# Nanobody design against single-stranded DNA-binding protein

The target was the single-stranded DNA-binding protein of *Glaesserella parasuis*.

Target sequence: MSSLNEVRIIGYVGQDPELRSTPNGDLVCNFSVATSEEWTDKISGEKMKHTEWHRVVLFRGLAEVAKNFLRKGSQVFVSGKLKTNKWTDANGIERAIVQIQGDNLILLGGNQSREPVSIQPQNASDVPDSDIPF

Starting nanobody, numbered sequentially along its chain: QVQLVESGGGLVQAGGSLRLSCAASGFTNTYIVVYWYRQAPGKEREWVAAIDMNVGLPRYADSVKGRFTISRDNAKNTVYLQMNSLKPEDTAVYYCNVVNTGLTPKDREYWGQGTQVTVSA

Computed backbone of the complex, before any changes:
């Protein structure tokens, strides 16, 4: 029996990555990546833009690279797998969020001179980033 | 098989210069980041400089900014650390460390054997 779980994105980092440690002492780094599409609405003629935010988690050596090299506005390629992170919060409520667990990280050279993100990153849930254990 | 070979260490007087090399072989792609770390006796290992081999973006620890320059030669798969204005505090074993960012998690990080740098007053 076989399956495929694969995600590939190229986009822009939304906030400087945060480096943390797991309970086992492994380094982990979280950040968000924006991907965008643009079109012209055929009825109104207005230029439209949609930005999709992706939560990325990296471990160990990749986490250190991300912390050291990525800043808000950096352009990156990330590939990996979708991973549901589940935990019980301080109020006893079970929470779940989908993250891209990155296996590859390629620096593409974009930097802070790119158009800044004008809206707050929208994670795929109502859970604040600070409540996500990793 | 991945191999990292450091060279260029030695004894030098304060104010002098050395150029370290890290020659890498056996990598199947060029999506790697090369770090130089150092470890002085009785201290923890610390990173000093890093460069990404794809774009060539350098990074430096504050303690060496303006004195050390990291560079790459992709044709030779080699990274250089030019160390100028050396101080006795720079005395340490310098290690080359490679993080492969473009492969699956297996065999992602590699370390060299280290090269001694000694800076006399």

All complexes were modelled, and every binding outcome was predicted from them rather than measured.

## The CDRs at the target helix and neighbouring strand

Following V99->Y in CDR3, the predicted affinity of the binder increased greatly relative to the starting design. The valine had rested against G61 and V65 of the target helix. Tyrosine kept both contacts, reached target L62 and hydrogen-bonded to its backbone, while binder V55 gained contact with target L107. The longer side chain probably helped by combining coverage of the helix with a polar anchor. This design became the template, the best sequence so far and the basis for further replacements.

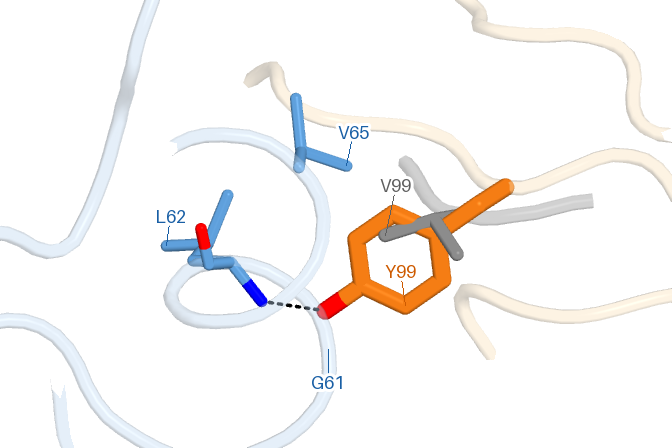
V99->Y is shown with the old side chain in gray, the new one in orange and target G61, L62 and V65 in blue. Only one of the repeated predictions is pictured each time, with dashes for its possible hydrogen bonds; the text follows the consensus of the predictions, so the two can differ.

Y35->W in CDR1 left the modelled binder about as sticky toward the target as the template. The tyrosine's hydrogen bond to target N68 gave way to broad packing against E64, V65, N68 and F69 of the helix. Binder W47 and R59 also settled against target N68, but binder Y99 lost contact with target V65. Gains and losses may have cancelled, and the replacement was not kept.

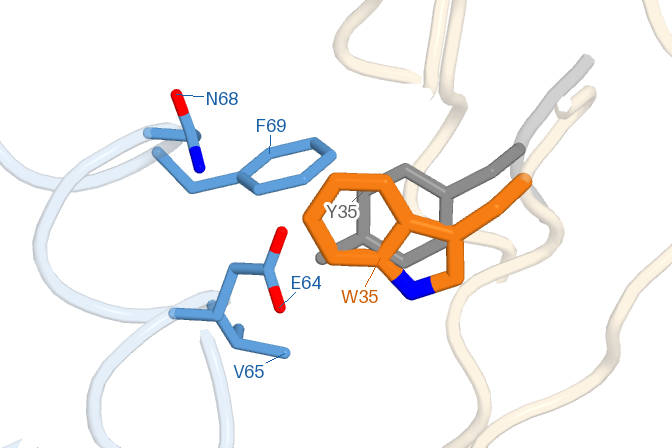
Y35->W is shown beside target E64, V65, N68 and F69.

Under Y31->F + D52->N, interaction with the target was predicted to be less favoured than in the template. Either ring at binder position 31 lay against target I106, and N52 added target F69 to the aspartate's contact with L107. Elsewhere, binder R59 lost its hydrogen bond to the target F69 backbone, and binder L103 left target D103. These losses may have outweighed the new packing, and the template stood.

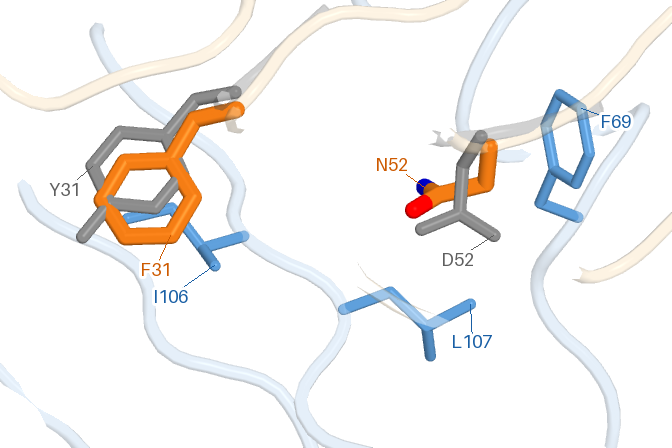
Y31->F + D52->N is shown with target F69, I106 and L107.

## CDR2 and CDR3 along the target backbone

With R108->N in place, the binder was predicted to underperform the template by a wide margin. This CDR3 arginine had hydrogen-bonded to the backbone of target D103, whereas asparagine found no lasting partner. Asparagine can also donate hydrogen bonds, but it was probably too short to span the gap. Arginine was retained.

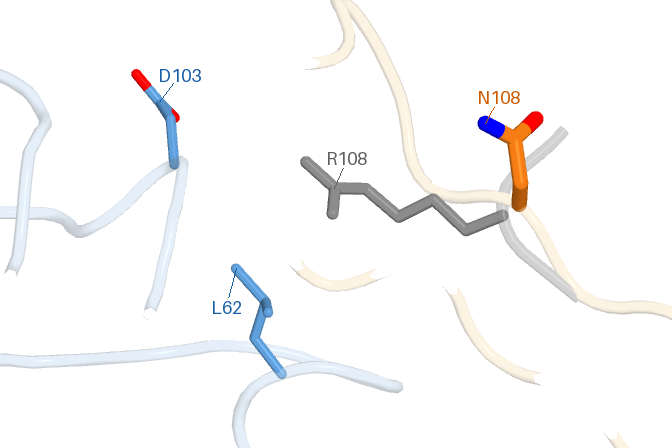
R108->N is shown near target L62 and D103.

Computed affinity fell far below that of the template after L57->G + R59->K in CDR2. Glycine gave up most of the leucine's contact with target F69. Lysine lay against target N68 and F69 and no longer showed the arginine's close approach to the like-charged target R71, but it made neither of the hydrogen bonds to the N68 and F69 backbone. Binder N54 also lost its bond to target L107. Either replacement could have driven the decline, and neither was kept.

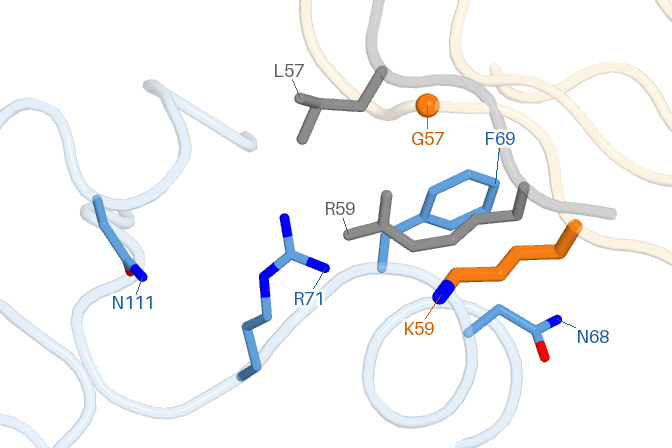
L57->G + R59->K is shown with target N68, F69, R71 and N111.

G102->V + L103->G in CDR3 rendered the modelled binder stickier than the template. Binder G102 had only grazed the target strand, whereas valine packed against its N104 and I106. At binder position 103, the leucine's contacts with target D103 and N104 gave way to a backbone hydrogen bond with N104. Moving the hydrophobic side chain one position earlier plausibly suited the strand better, although the two contributions were not separated. This design became the template.

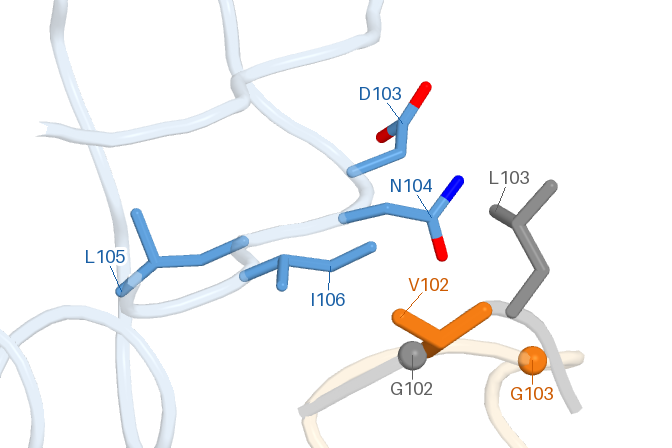
G102->V + L103->G is shown along target D103, N104, L105 and I106.

Under D52->R + V102->A, binding was predicted to be disfavoured relative to the new template. Arginine kept the contact with target L107, reached F69 and bonded to the backbone of L107 and G109. However, binder N54 lost its own bond to target L107, and binder V55 left target L107 and L108. Alanine still touched target N104 but no longer I106. Displaced CDR2 neighbours or thinner strand packing could explain the result, despite added helix contacts from binder Y35 and W47. The pair was discarded.

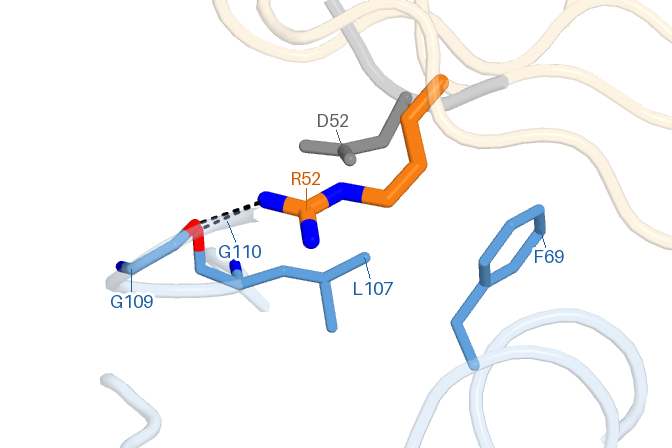
D52->R is shown with target F69, L107, G109 and G110.

With G103->P + R108->Q, the binder fell far short of the template in predicted binding. Proline, which has no backbone amide hydrogen, lost the glycine's bond to target N104 and scarcely met that residue. Glutamine lost the arginine's bond to target D103 and made no stable contact, while binder L57 slipped off target F69. The earlier asparagine result suggested that losing R108 might have sufficed, so the cost of proline remained uncertain. The template was unchanged.

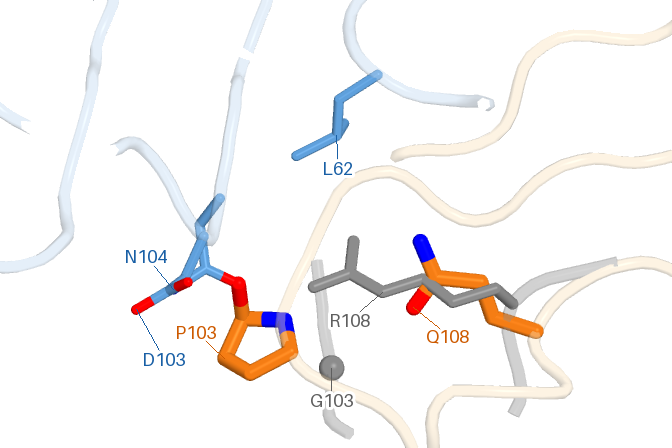
G103->P + R108->Q is shown near target L62, D103 and N104.

## Side-chain packing across the helix and strand

Predicted affinity stayed near the template's level following Y99->R + G103->T. Arginine gave up the tyrosine's contacts with target L62 and V65, but stayed against G61, bonded to its backbone and formed a salt bridge with E64. Threonine preserved the backbone bond to target N104 and added another hydrogen bond to it. Polar interactions may thus have compensated for lost packing, but the pair was not carried forward.

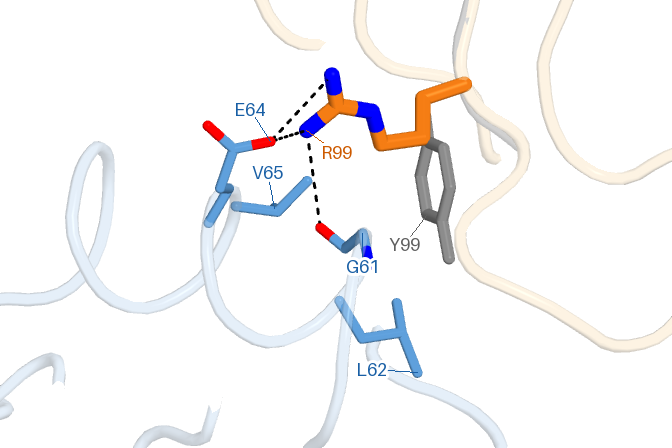
Y99->R is shown against target G61, L62, E64 and V65.

Y31->F alone made the modelled binder neither appreciably more nor less sticky than the template. Both rings rested on target I106, suggesting that the hydroxyl contributed little at this hydrophobic contact. The result also pointed toward D52->N as the liability in the earlier pairing, although the template had since changed. Y31 was retained.

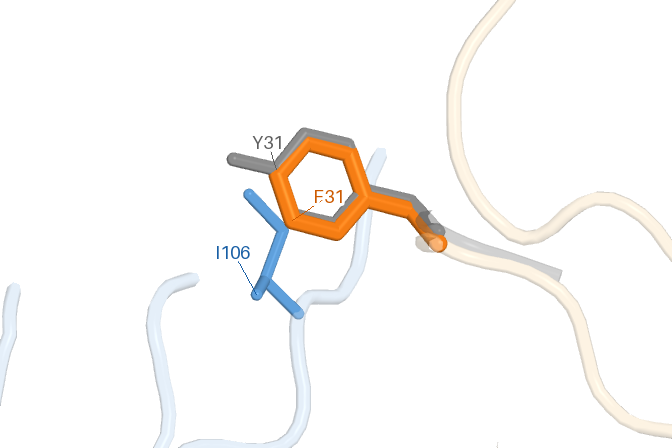
Y31->F is shown beside target I106.

Under Y35->W + D52->N, interaction with the target was predicted to be more favoured than in the template. Tryptophan again exchanged a hydrogen bond to target N68 for packing across E64, V65, N68 and F69, and asparagine touched target F69 as well as L107. Binder W47 and R59 gained packing on target N68, while R59 lost its bond to the F69 backbone and binder T101 lost packing on target L105.

On an earlier template, Y35->W had been neutral and D52->N had belonged to an unfavourable pair. Together they may have enclosed target F69 more fully, or benefited from the altered CDR3, but the contacts did not settle the question. This design became the template.

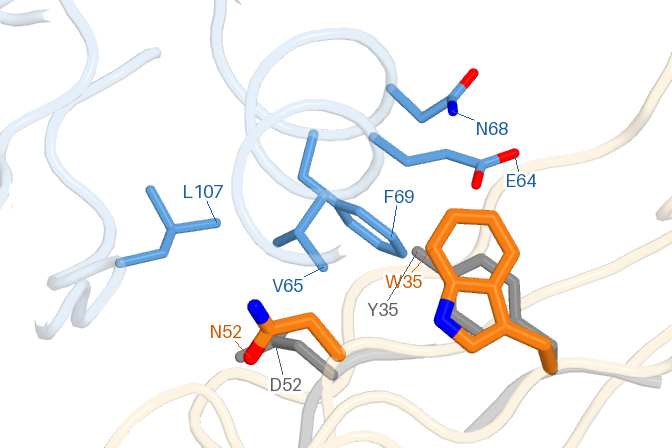
Y35->W + D52->N is shown with target E64, V65, N68, F69 and L107.

With I51->M in CDR2, the binder roughly matched this template in predicted binding. Both side chains made only glancing contact with target F69, so the position appeared peripheral to the interface. Isoleucine stayed.

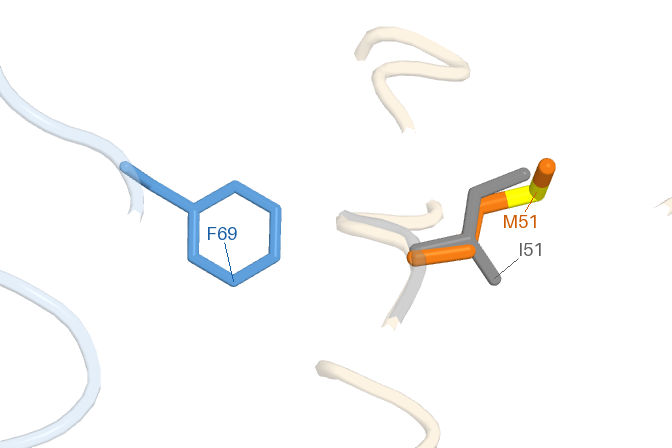
I51->M is shown near target F69.

## The target strand and its flanking contacts

Following R108->Y, computed affinity decreased sharply relative to the template. The hydrogen bond to the target D103 backbone disappeared, tyrosine formed no persistent contact, and the binder shifted on the target. Bulk was apparently no substitute for the flexible reach and charged, hydrogen-donating tip of arginine. The replacement was rejected.

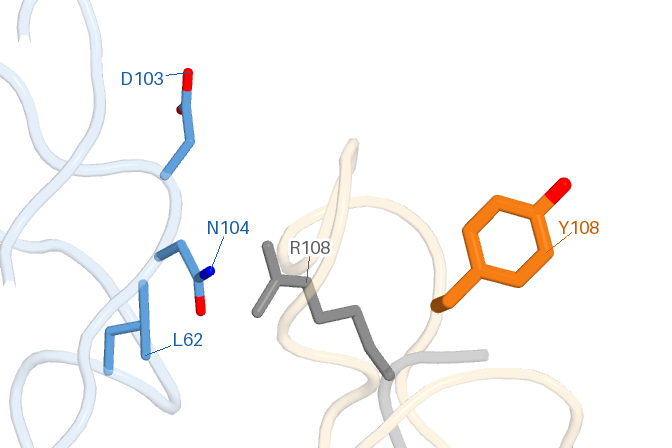
R108->Y is shown with target L62, D103 and N104.

R59->T + V102->L rendered the modelled binder less sticky than the template. Threonine still touched target N68 and F69 and hydrogen-bonded to N68, but the arginine's bond to that residue's backbone was gone. Binder W35 also lost contact with target F69. Leucine, like alanine before it, met target N104 but missed I106, suggesting that the shape of valine mattered more than size. Either change may have contributed, and neither was adopted.

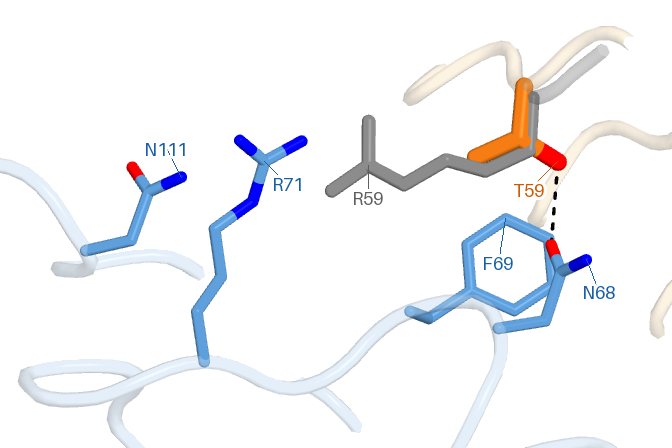
R59->T is shown with target N68, F69, R71 and N111.

Under Y31->H + Y99->V, binding was expected to be disfavoured compared with the template. Histidine preserved the contact with target I106. Valine touched target G61 and V65 but lost the tyrosine's packing and backbone bond at L62, and binder N54 and V55 both disengaged from target L107. Gains elsewhere, including a hydrogen bond from binder Y37 to target E64, did not appear to compensate. The first design made the reversion at position 99 the likelier cause, though histidine was not tested alone. The template stood.

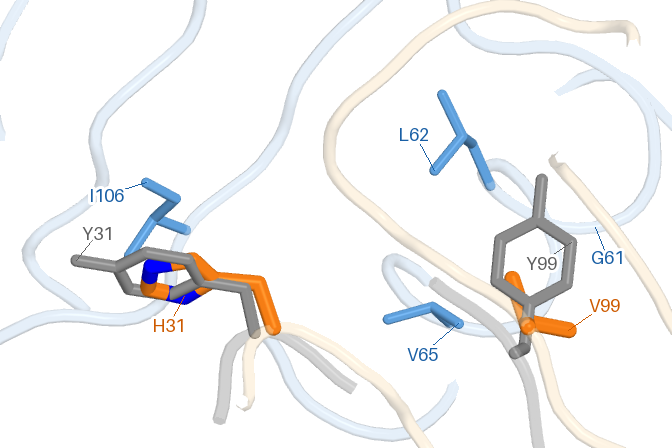
Y31->H + Y99->V is shown with target G61, L62, V65 and I106.

With Y31->F introduced into the template that now carried W35 and N52, predicted binding was again about equal. Phenylalanine covered target I106 as tyrosine had, supporting the view that the hydroxyl was dispensable. The replacement was not kept.

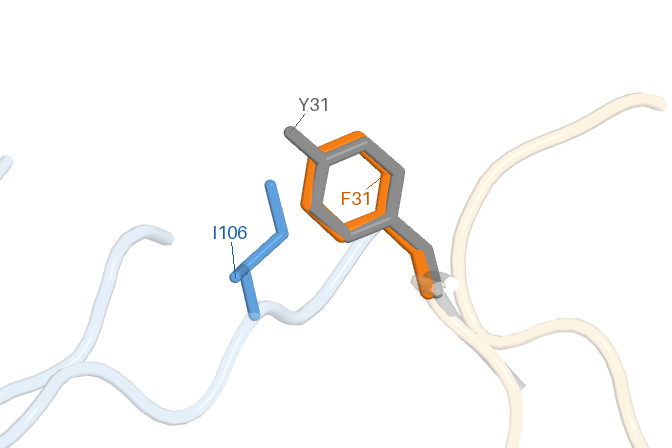
Y31->F is shown against target I106.

Predicted affinity was maintained near that of the template after N52->M + V55->S. Methionine reproduced the asparagine's contacts with target F69 and L107, whereas serine lost the valine's hold on target L107 and L108. Binder N54 also lost its bond to target L107, and binder Y99 its contact with target V65. The contacts did not explain why these losses cost so little. The template was retained.

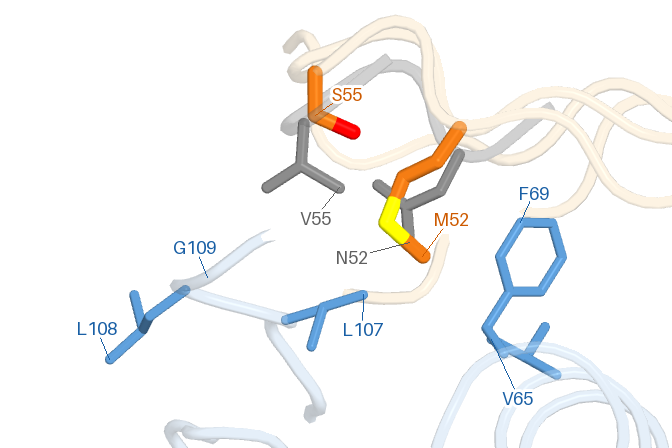
N52->M + V55->S is shown with target V65, F69, L107, L108 and G109.

## The interface as a whole

The best design carried Y35->W + D52->N + V99->Y + G102->V + L103->G. It was predicted to bind far better than the starting nanobody, and its interface was modelled with confidence.

Final sequence: QVQLVESGGGLVQAGGSLRLSCAASGFTNTYIVVWWYRQAPGKEREWVAAINMNVGLPRYADSVKGRFTISRDNAKNTVYLQMNSLKPEDTAVYYCNVYNTVGTPKDREYWGQGTQVTVSA

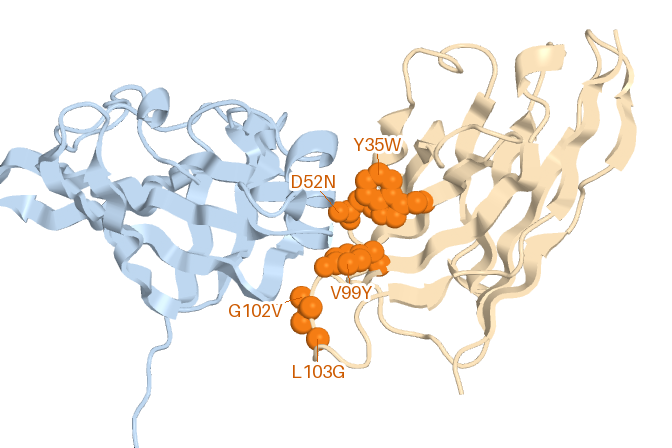
The whole final complex is shown with the target in pale blue, the binder in pale orange and the side chains that differ from the start as orange spheres.

The predictions favoured a binder that covered the hydrophobic faces of the target helix and strand while hydrogen-bonding to their backbone. At the helix, binder position 99 was best served by a long side chain able to make such a bond. Tyrosine far surpassed valine, and arginine was tolerated alongside T103. Around target N68 and F69, binder W35 and N52 were favoured as a pair, beside the retained L57 and R59. Along the strand, the predictions favoured binder V102 with G103, and arginine at position 108. Binder V33, A50, N54 and T101 also contacted the target but were never varied.

The clearest change to avoid was replacing R108, since every design lacking it suffered a large predicted loss. Shortening L57 and R59 together was similarly costly. Pairs that put alanine or leucine at position 102, arginine at 52, threonine at 59 or valine at 99 were also disfavoured, whereas phenylalanine at 31 and methionine at 51 made little predicted difference.